# Reading an antibody interface on a Lactobacillus metallo-endopeptidase

Target, an ImmA/IrrE family metallo-endopeptidase from Lactobacillus (possibly one domain of it): MMDRTFSYLKKLASNLGVTIRYSYKMNNTTPSVYDQYSNQIVLNMNATDMLFQFAHEIAHSLTRESCLLYKTSNIFHSKAEYEANSLAIKILKDFYFKDVEIENRGIDNFMLYYKIPYNFWDLCMTA

Starting antibody Fv: VH: QVQLQQSGAELVKPGASVKLSCKASGYTFTYHNMNWVRQRPEQGLEWIGWINPGNGNTQYNEKFKGKATLTTDTSSSTAYMQLSRLTSEDSAVYFCARLFNGAYLDYWGQGTLVTVSA VL: DIVMTQSPATLSVTPGDRVSLSCRASQSVVILLHWYQQKSHESPRLLIKYADKLASGIPSRFSGSGSGSDFTLSINSVEPEDVGVYYCQNTYFLPKTFGAGTKLELK

Backbone model:
Amino acid sequence: MMDRTFSYLKKLASNLGVTIRYSYKMNNTTPSVYDQYSNQIVLNMNATDMLFQFAHEIAHSLTRESCLLYKTSNIFHSKAEYEANSLAIKILKDFYFKDVEIENRGIDNFMLYYKIPYNFWDLCMTA
Amino acid sequence: QVQLQQSGAELVKPGASVKLSCKASGYTFTYHNMNWVRQRPEQGLEWIGWINPGNGNTQYNEKFKGKATLTTDTSSSTAYMQLSRLTSEDSAVYFCARLFNGAYLDYWGQGTLVTVSA
Amino acid sequence: DIVMTQSPATLSVTPGDRVSLSCRASQSVVILLHWYQQKSHESPRLLIKYADKLASGIPSRFSGSGSGSDFTLSINSVEPEDVGVYYCQNTYFLPKTFGAGTKLELK
Repeated sequence: MMDRTFSYLKKLASNLGVTIRYSYKMNNTTPSVYDQYSNQIVLNMNATDMLFQFAHEIAHSLTRESCLLYKTSNIFHSKAEYEANSLAIKILKDFYFKDVEIENRGIDNFMLYYKIPYNFWDLCMTA
Repeated sequence: QVQLQQSGAELVKPGASVKLSCKASGYTFTYHNMNWVRQRPEQGLEWIGWINPGNGNTQYNEKFKGKATLTTDTSSSTAYMQLSRLTSEDSAVYFCARLFNGAYLDYWGQGTLVTVSA
Repeated sequence: DIVMTQSPATLSVTPGDRVSLSCRASQSVVILLHWYQQKSHESPRLLIKYADKLASGIPSRFSGSGSGSDFTLSINSVEPEDVGVYYCQNTYFLPKTFGAGTKLELK
């Protein structure tokens, strides 16, 4: 599942025209980033939640208009991050549960698998 | 403001090659992949492929590999598509279209008619 | 390759009608499904992005809905200038496949 998710996200980024730079030298607490000008993700391969970060940065590539608003206020900061997290969770849920009937979808195991913080529990239930 | 101006109609013989152009204006050319789409007479839209003008990377619909070659000239903000070994099945209108957010085609050129005549 | 199935192939309408056009993907495309309008002898025009977001300059009578593999384009009151062909497009997978189109025509 871990290798399959990574391969899936790599293929998705490629399909979206997003390039990836893999970093093996960053601290495990340093966040991955999306650079809108080069359309490139710098992915921290040492991060404990690397796959969630990867999906999150892919989501930023799809919401560039929200990123421009991000610079204008803290409210737009929160909205842009919420939108990116919502889309990232949607991408990961679609992959993780693709062959699982809806009544059998265990959200707790999904969140544990991707190291998603429990403050996103409601978003994981509704996305 | 954003404009994609395509080259004029082409009349060519079977077996020949043709190079179509798409000149972009009103935006930073290297920030957005340029897509190409085929529409044969009275038929739908077929995605051919795209090119990233910033790094030259391409992706093609497998159906068009070996048929279409995508290039750009960033100094003139122009994308090109060469179609090789033309047959009557290649007679179509060819559109260029700008990819926004890696996701959707927000601006389209006017189309270039290519007619392959024996 | 992902298959995008549009129905109906042709839809004959009277101005003022509310209409719905269907697009089904053979695999989930999440929300990377977009709608285009092509009028006779014109280039396609973006109508709806990300399944349900209205593109700039598009009249509010157009709307989109759906997620995953089933998507709908709605026109709540058709006008004569809406005649044309409507295409859905997947941009989640390669190739960036279009549906075959739905032709909207006046009775």

Residues are numbered sequentially along each chain, without an antibody numbering scheme.

The site was largely helical. The light chain lay against target Y8, L12 and N15 through CDR-L3, against L87, K90 and D94 through CDR-L1, and beside L62 through CDR-L1 and CDR-L2. The heavy chain met target L62, R64 and E65 through CDR-H3, N15 to G17 through CDR-H2, and the loop residue Y37 through CDR-H1.

All structures and outcomes here were predicted by a model, and none was checked by experiment. In each trial a script made a mutation in the incumbent, the best design so far, and the two were compared.

## Trial 1: light-chain T91R

Light-chain T91, in CDR-L3, grazed target N15 and L16. With arginine there, the design was far less likely to bind, by the model. No reliable pose emerged, so the cause is uncertain, but a long, charged side chain may have been hard to fit.

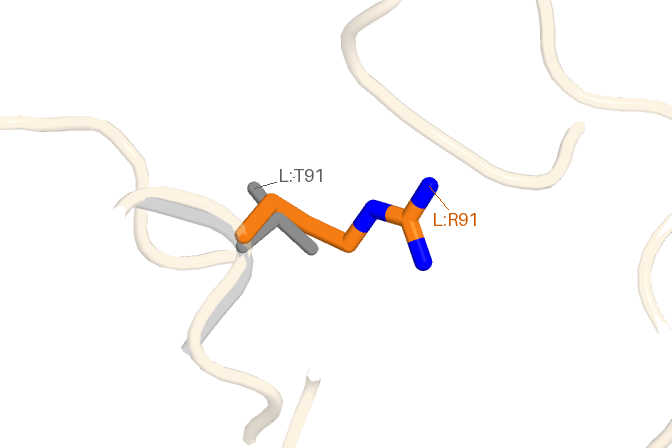
Light-chain T91R, with no target residue near enough to draw; close-ups show the old side chain in gray, the new in orange and target residues in blue. The close-ups each come from a single predicted structure, whose polar contacts are dashed; the text goes by what most predictions agree on, which may be fewer bonds.

## Trial 2: light-chain L32F

Light-chain L32, in CDR-L1, rested against target L62. Phenylalanine ranked far lower, and the model could not place the antibody with confidence. Both side chains are hydrophobic, which suggests that the size or shape of the ring was the difficulty.

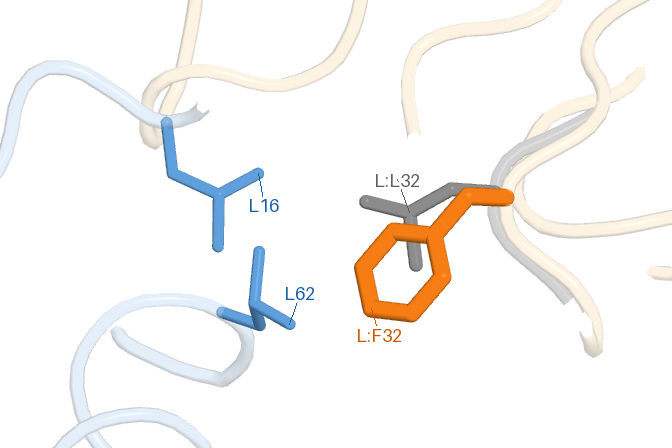
Light-chain L32F laid onto the earlier design's pose, with target L16 and L62.

## Trial 3: heavy-chain F100Y

Heavy-chain F100, in CDR-H3, lay against target E65. Tyrosine ranked about level, and the incumbent stayed. The new ring only brushed E65, while light-chain V30 gained contact with target I91. The added hydroxyl apparently found no useful partner.

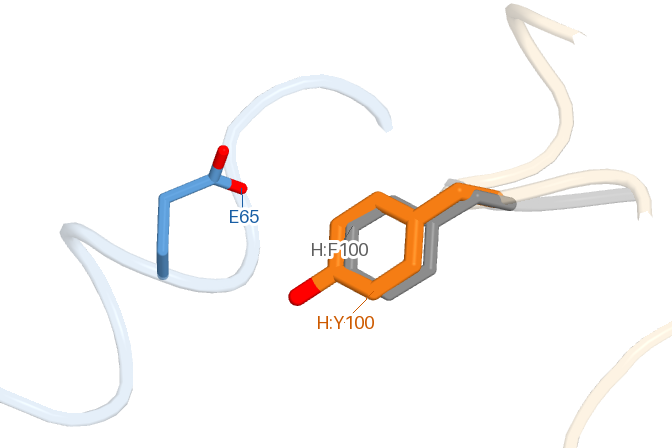
Heavy-chain F100Y beside target E65.

## Trial 4: light-chain T91P

Proline replaced light-chain T91, the residue at the edge of target N15 and L16. The calculation strongly disfavored it and gave no dependable pose. Proline restricts the backbone and removes its amide hydrogen. Together with the arginine result, this hints that threonine helped maintain the shape of CDR-L3.

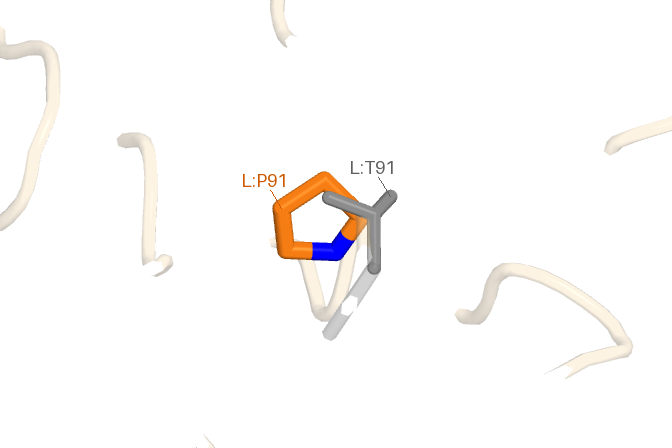
Light-chain T91P, with no target residue within drawing range.

## Trial 5: light-chain I31Y

Light-chain I31, in CDR-L1, made a hydrophobic contact with target L87. The tyrosine variant ranked far below the incumbent, with no trustworthy placement. As at the neighboring position, an aromatic ring may have been too bulky to replace an aliphatic side chain.

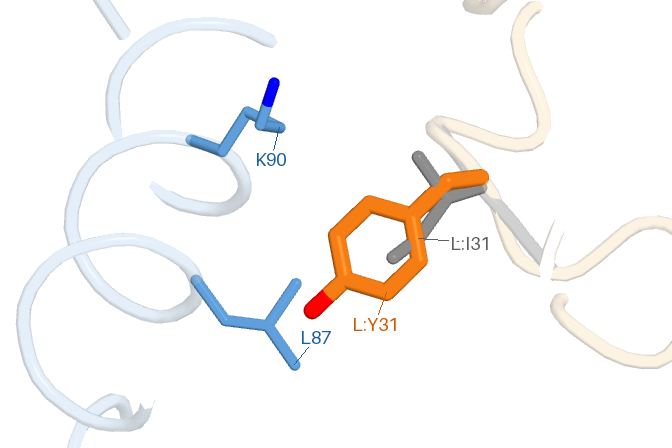
Light-chain I31Y superimposed on the earlier design's pose, with target L87 and K90.

## Trial 6: heavy-chain G102R

Heavy-chain G102, in CDR-H3, had only marginal contact with target L16 and R64. Arginine made binding much less likely, by the model, and the pose was left unresolved. Its length, or a positive charge near target R64, could have been responsible.

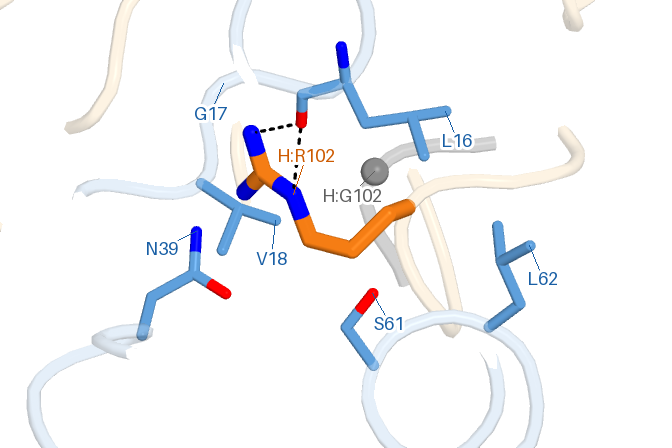
Heavy-chain G102R with target L16, G17, V18, N39, S61 and L62.

## Trial 7: heavy-chain G54Y

Heavy-chain G54, in CDR-H2, had no consistent contact with the target. Tyrosine ranked higher, and this design became the incumbent.

The ring settled against target Y37 and S38, plausibly covering loop surface that glycine could not reach. Elsewhere, heavy-chain Q59 gained a hydrogen bond to the target G17 backbone. Heavy-chain N101 traded contact with target L62 for T63 and bonded to the E65 backbone, while heavy-chain W50 lost contact with G17. These shifts may also have contributed.

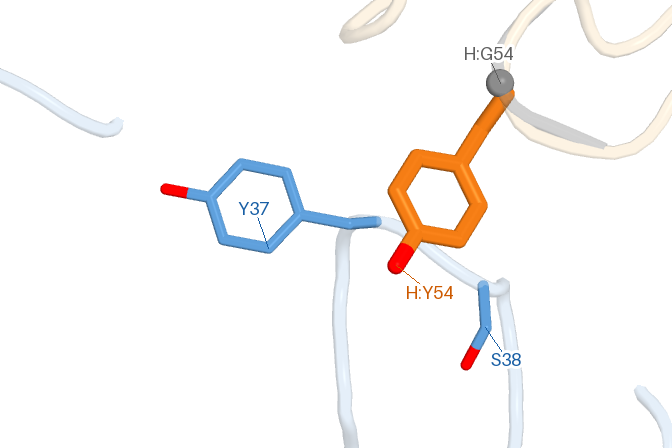
Heavy-chain G54Y with target Y37 and S38, the old binder laid onto the new pose.

## Trial 8: heavy-chain Y54L

Heavy-chain Y54, lying against target Y37 and S38, was changed to leucine. The calculation had no clear preference, so tyrosine was kept. Leucine only skimmed those residues, and heavy-chain Q59 lost its bond to target G17. An aromatic ring therefore seemed dispensable here.

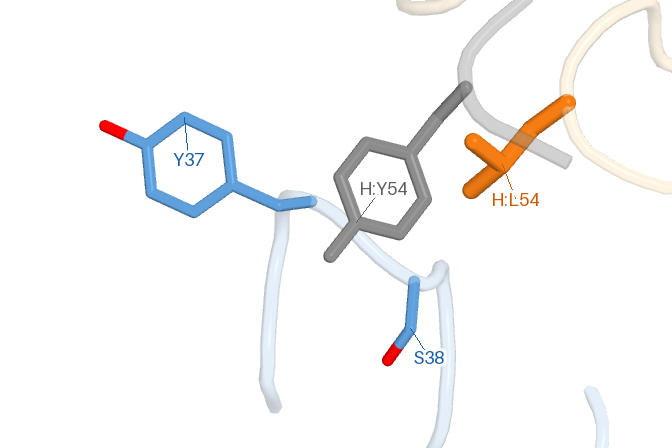
Heavy-chain Y54L next to target Y37 and S38.

## Trial 9: heavy-chain N55S

Heavy-chain N55, in CDR-H2, lightly touched target S38. Serine left the ranking essentially unchanged and was not adopted. It made no lasting contact. Heavy-chain Y54 lost target Y37 and heavy-chain Q59 lost its G17 bond, while heavy-chain N101 regained L62. The asparagine probably contributed little.

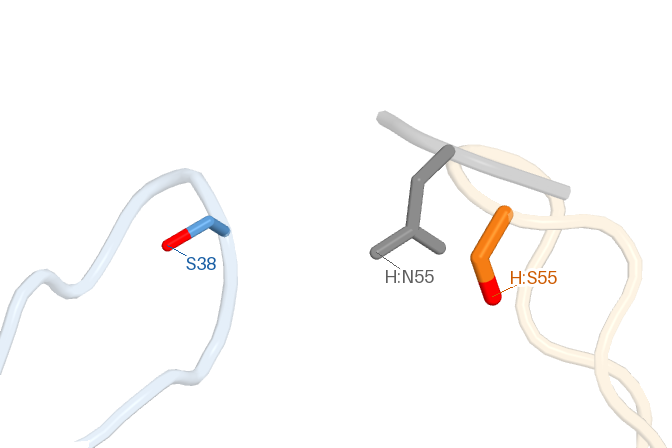
Heavy-chain N55S near target S38.

## Trial 10: heavy-chain Y31R

Heavy-chain Y31, in CDR-H1, leaned on target Y37. The arginine variant was favored by the calculation and became the incumbent, carrying heavy-chain Y54 with it. Arginine preserved the contact with Y37 and added a hydrogen bond to it. A long side chain with a polar tip can do both jobs, which may explain the gain.

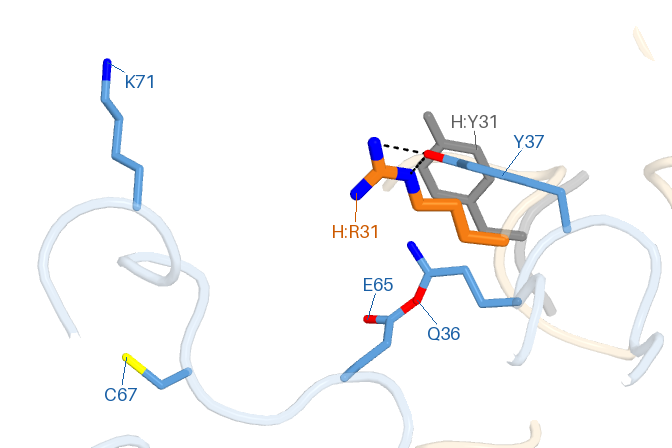
Heavy-chain Y31R with target Q36, Y37, E65, C67 and K71.

## Trial 11: heavy-chain Y54I

Isoleucine replaced heavy-chain Y54, which still covered target Y37 and S38. The design ranked lower.

Isoleucine made no stable contact. The hydrogen bonds from heavy-chain R31 to target Y37 and heavy-chain Q59 to G17 disappeared, as did the contact of heavy-chain N101 with T63, although light-chain K49 gained a salt bridge to target E65. Since leucine had been tolerated in the previous incumbent, branching next to the backbone may have suited this loop poorly.

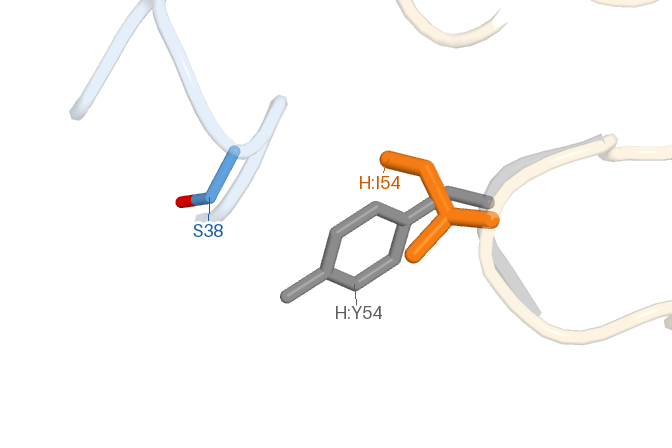
Heavy-chain Y54I with target S38, the old binder superimposed on the new pose.

## Trial 12: heavy-chain N33A

Heavy-chain N33, in CDR-H1, just reached target R64. With alanine, the antibody was less likely to bind, by the model. Alanine made no steady contact, heavy-chain W50 shifted from target L16 to G17, and heavy-chain Q59 lost its G17 bond. The larger side chain may have been supporting its neighbors.

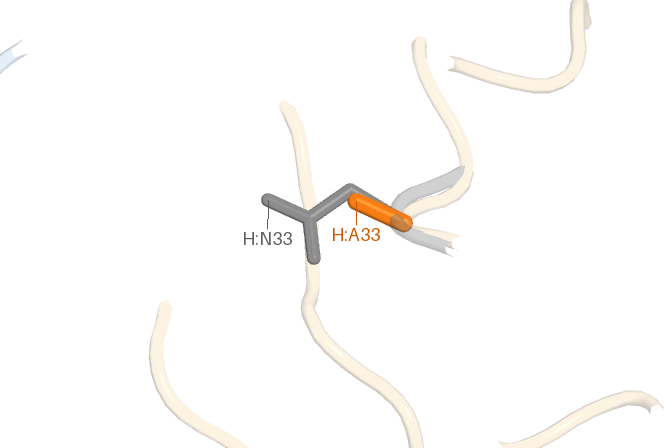
Heavy-chain N33A, with the old binder laid onto the new pose and no target residue near enough to draw.

## Trial 13: heavy-chain Q59Y

Heavy-chain Q59, in CDR-H2, hydrogen-bonded to the backbone of target S14 and G17. Tyrosine was strongly disfavored by the calculation.

It had no persistent contact, and new contacts from heavy-chain W50 to target G17 and heavy-chain N101 to L62 did not compensate. A flexible amide probably suited this exposed backbone better than a rigid ring. The G17 bond had been lost before without penalty, so losing the S14 bond or adding bulk was the likelier cause.

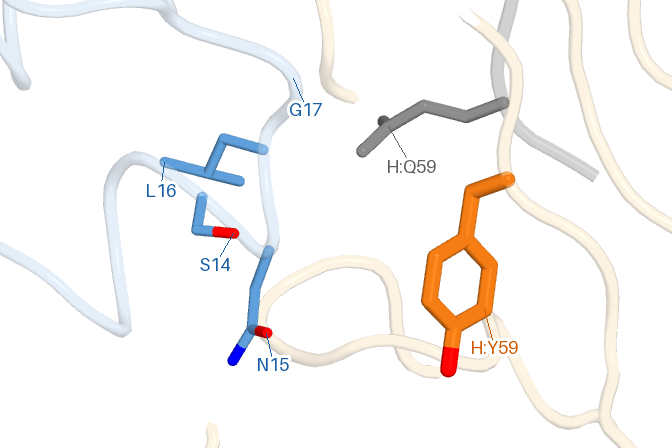
Heavy-chain Q59Y with target S14, N15, L16 and G17.

## Trial 14: heavy-chain G102N

Heavy-chain G102, now grazing target S61, L62 and R64, was changed to asparagine. This design ranked far higher and became the incumbent.

Asparagine hydrogen-bonded to target N39 and the S61 backbone. Heavy-chain W50 regained target G17, and heavy-chain N101 regained L62. The gain came despite the loss of the bonds from heavy-chain R31 to target Y37 and heavy-chain Q59 to G17, and of the contact between heavy-chain Y54 and Y37. A short, neutral amide seemed to fit a polar niche that could not accommodate arginine.

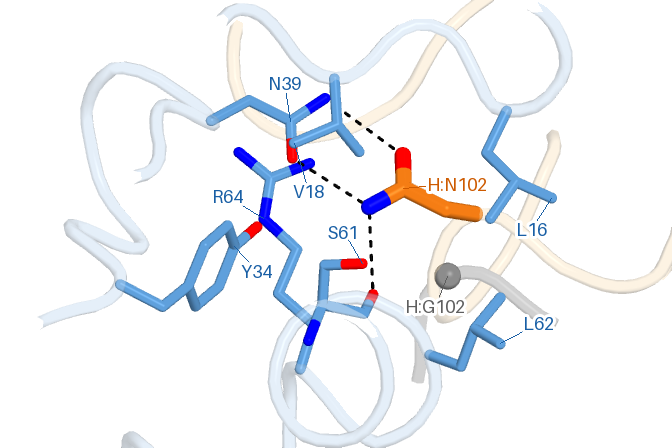
Heavy-chain G102N among target L16, V18, Y34, N39, S61, L62 and R64.

## Trial 15: heavy-chain L99V

Heavy-chain L99, in CDR-H3, had no regular contact with the target. The calculation disfavored valine. It too stayed clear of the target, and heavy-chain W50 lost contact with target G17. The effect was presumably indirect, perhaps through packing beneath the loop.

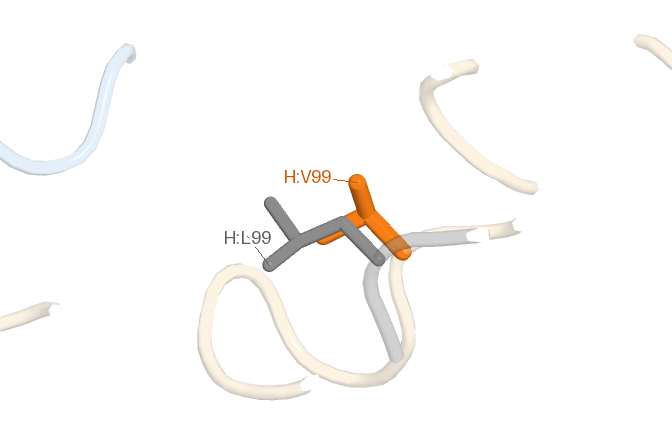
Heavy-chain L99V, with no target residue close enough to show.

## Trial 16: heavy-chain L105T

Heavy-chain L105, also in CDR-H3, made no sustained target contact. Threonine ranked lower. The contacts were unchanged and offered no explanation, though a smaller, more polar residue might have loosened the loop's base.

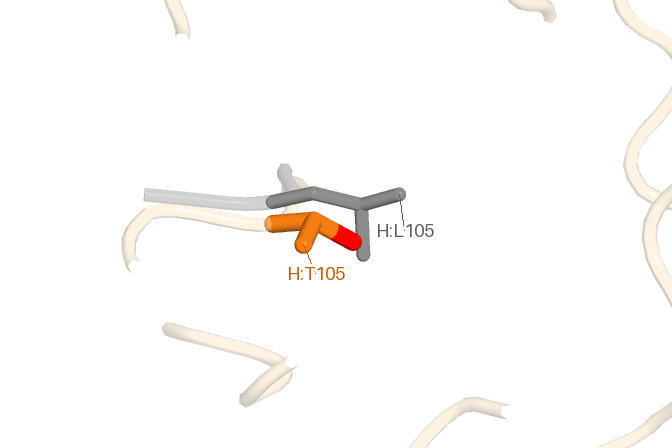
Heavy-chain L105T, with no target residue in drawing range.

## Trial 17: heavy-chain N33M

Heavy-chain N33, by now without a steady target contact, was changed to methionine. The variant was about as likely to bind, by the model, and the incumbent stayed. Methionine reached target G17 and heavy-chain W50 gained contact with N15, without clear benefit. Set beside the alanine result, this suggests that filling space mattered more here than polarity.

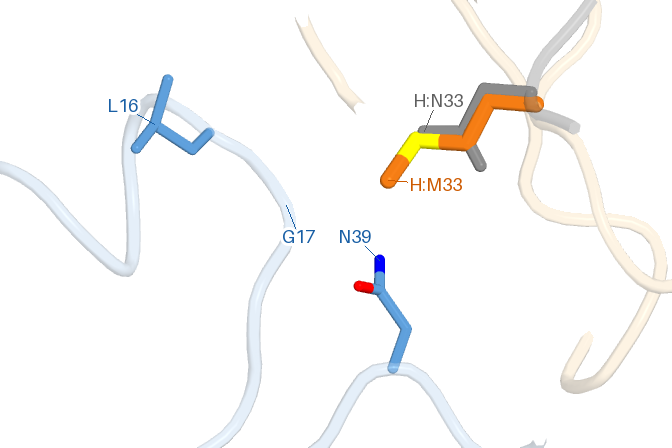
Heavy-chain N33M with target L16, G17 and N39.

## The best design

The best design came from trial 14 and carried heavy-chain Y31R, G54Y and G102N. It ranked far above the start, with a confidently predicted interface.

Final sequence: VH: QVQLQQSGAELVKPGASVKLSCKASGYTFTRHNMNWVRQRPEQGLEWIGWINPYNGNTQYNEKFKGKATLTTDTSSSTAYMQLSRLTSEDSAVYFCARLFNNAYLDYWGQGTLVTVSA VL: DIVMTQSPATLSVTPGDRVSLSCRASQSVVILLHWYQQKSHESPRLLIKYADKLASGIPSRFSGSGSGSDFTLSINSVEPEDVGVYYCQNTYFLPKTFGAGTKLELK

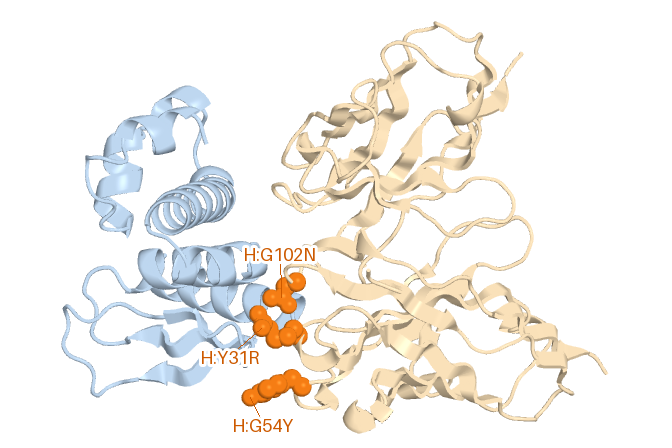
The final complex, with the target in pale blue, the binder in pale orange and side chains that differ from the start as orange spheres.

## What this target wants from a binder

The predictions favored neutral amides facing the target's backbone and polar groups. Heavy-chain N102, the largest gain, linked target N39 and S61. Heavy-chain N101 bonded to the backbone of R64 and E65, and heavy-chain Q59 to that of S14.

At the target's Y37 and S38 loop, the predictions favored tyrosine or leucine at heavy-chain 54 and arginine at heavy-chain 31. In the final model, that arginine lay against Y37 and bonded to target R64 through its own backbone, though it also brought like charges close together. Either phenylalanine or tyrosine served at heavy-chain 100, beside target E65.

On the light chain, the predictions favored keeping aliphatic I31 and L32 against target L87 and L62, along with T91. Other modelled contacts were never tested by mutation, including light-chain Y92 with target Y8 and L12, light-chain L94 and K96 with N15, and light-chain S28 and V30 with D94.

The calculation disfavored the aromatic rings tried at light-chain 31 and 32 and heavy-chain 59, arginine or proline at light-chain 91, arginine at heavy-chain 102, and isoleucine at heavy-chain 54. It also disfavored smaller side chains at heavy-chain 33, 99 and 105, even though these positions had little or no contact with the target.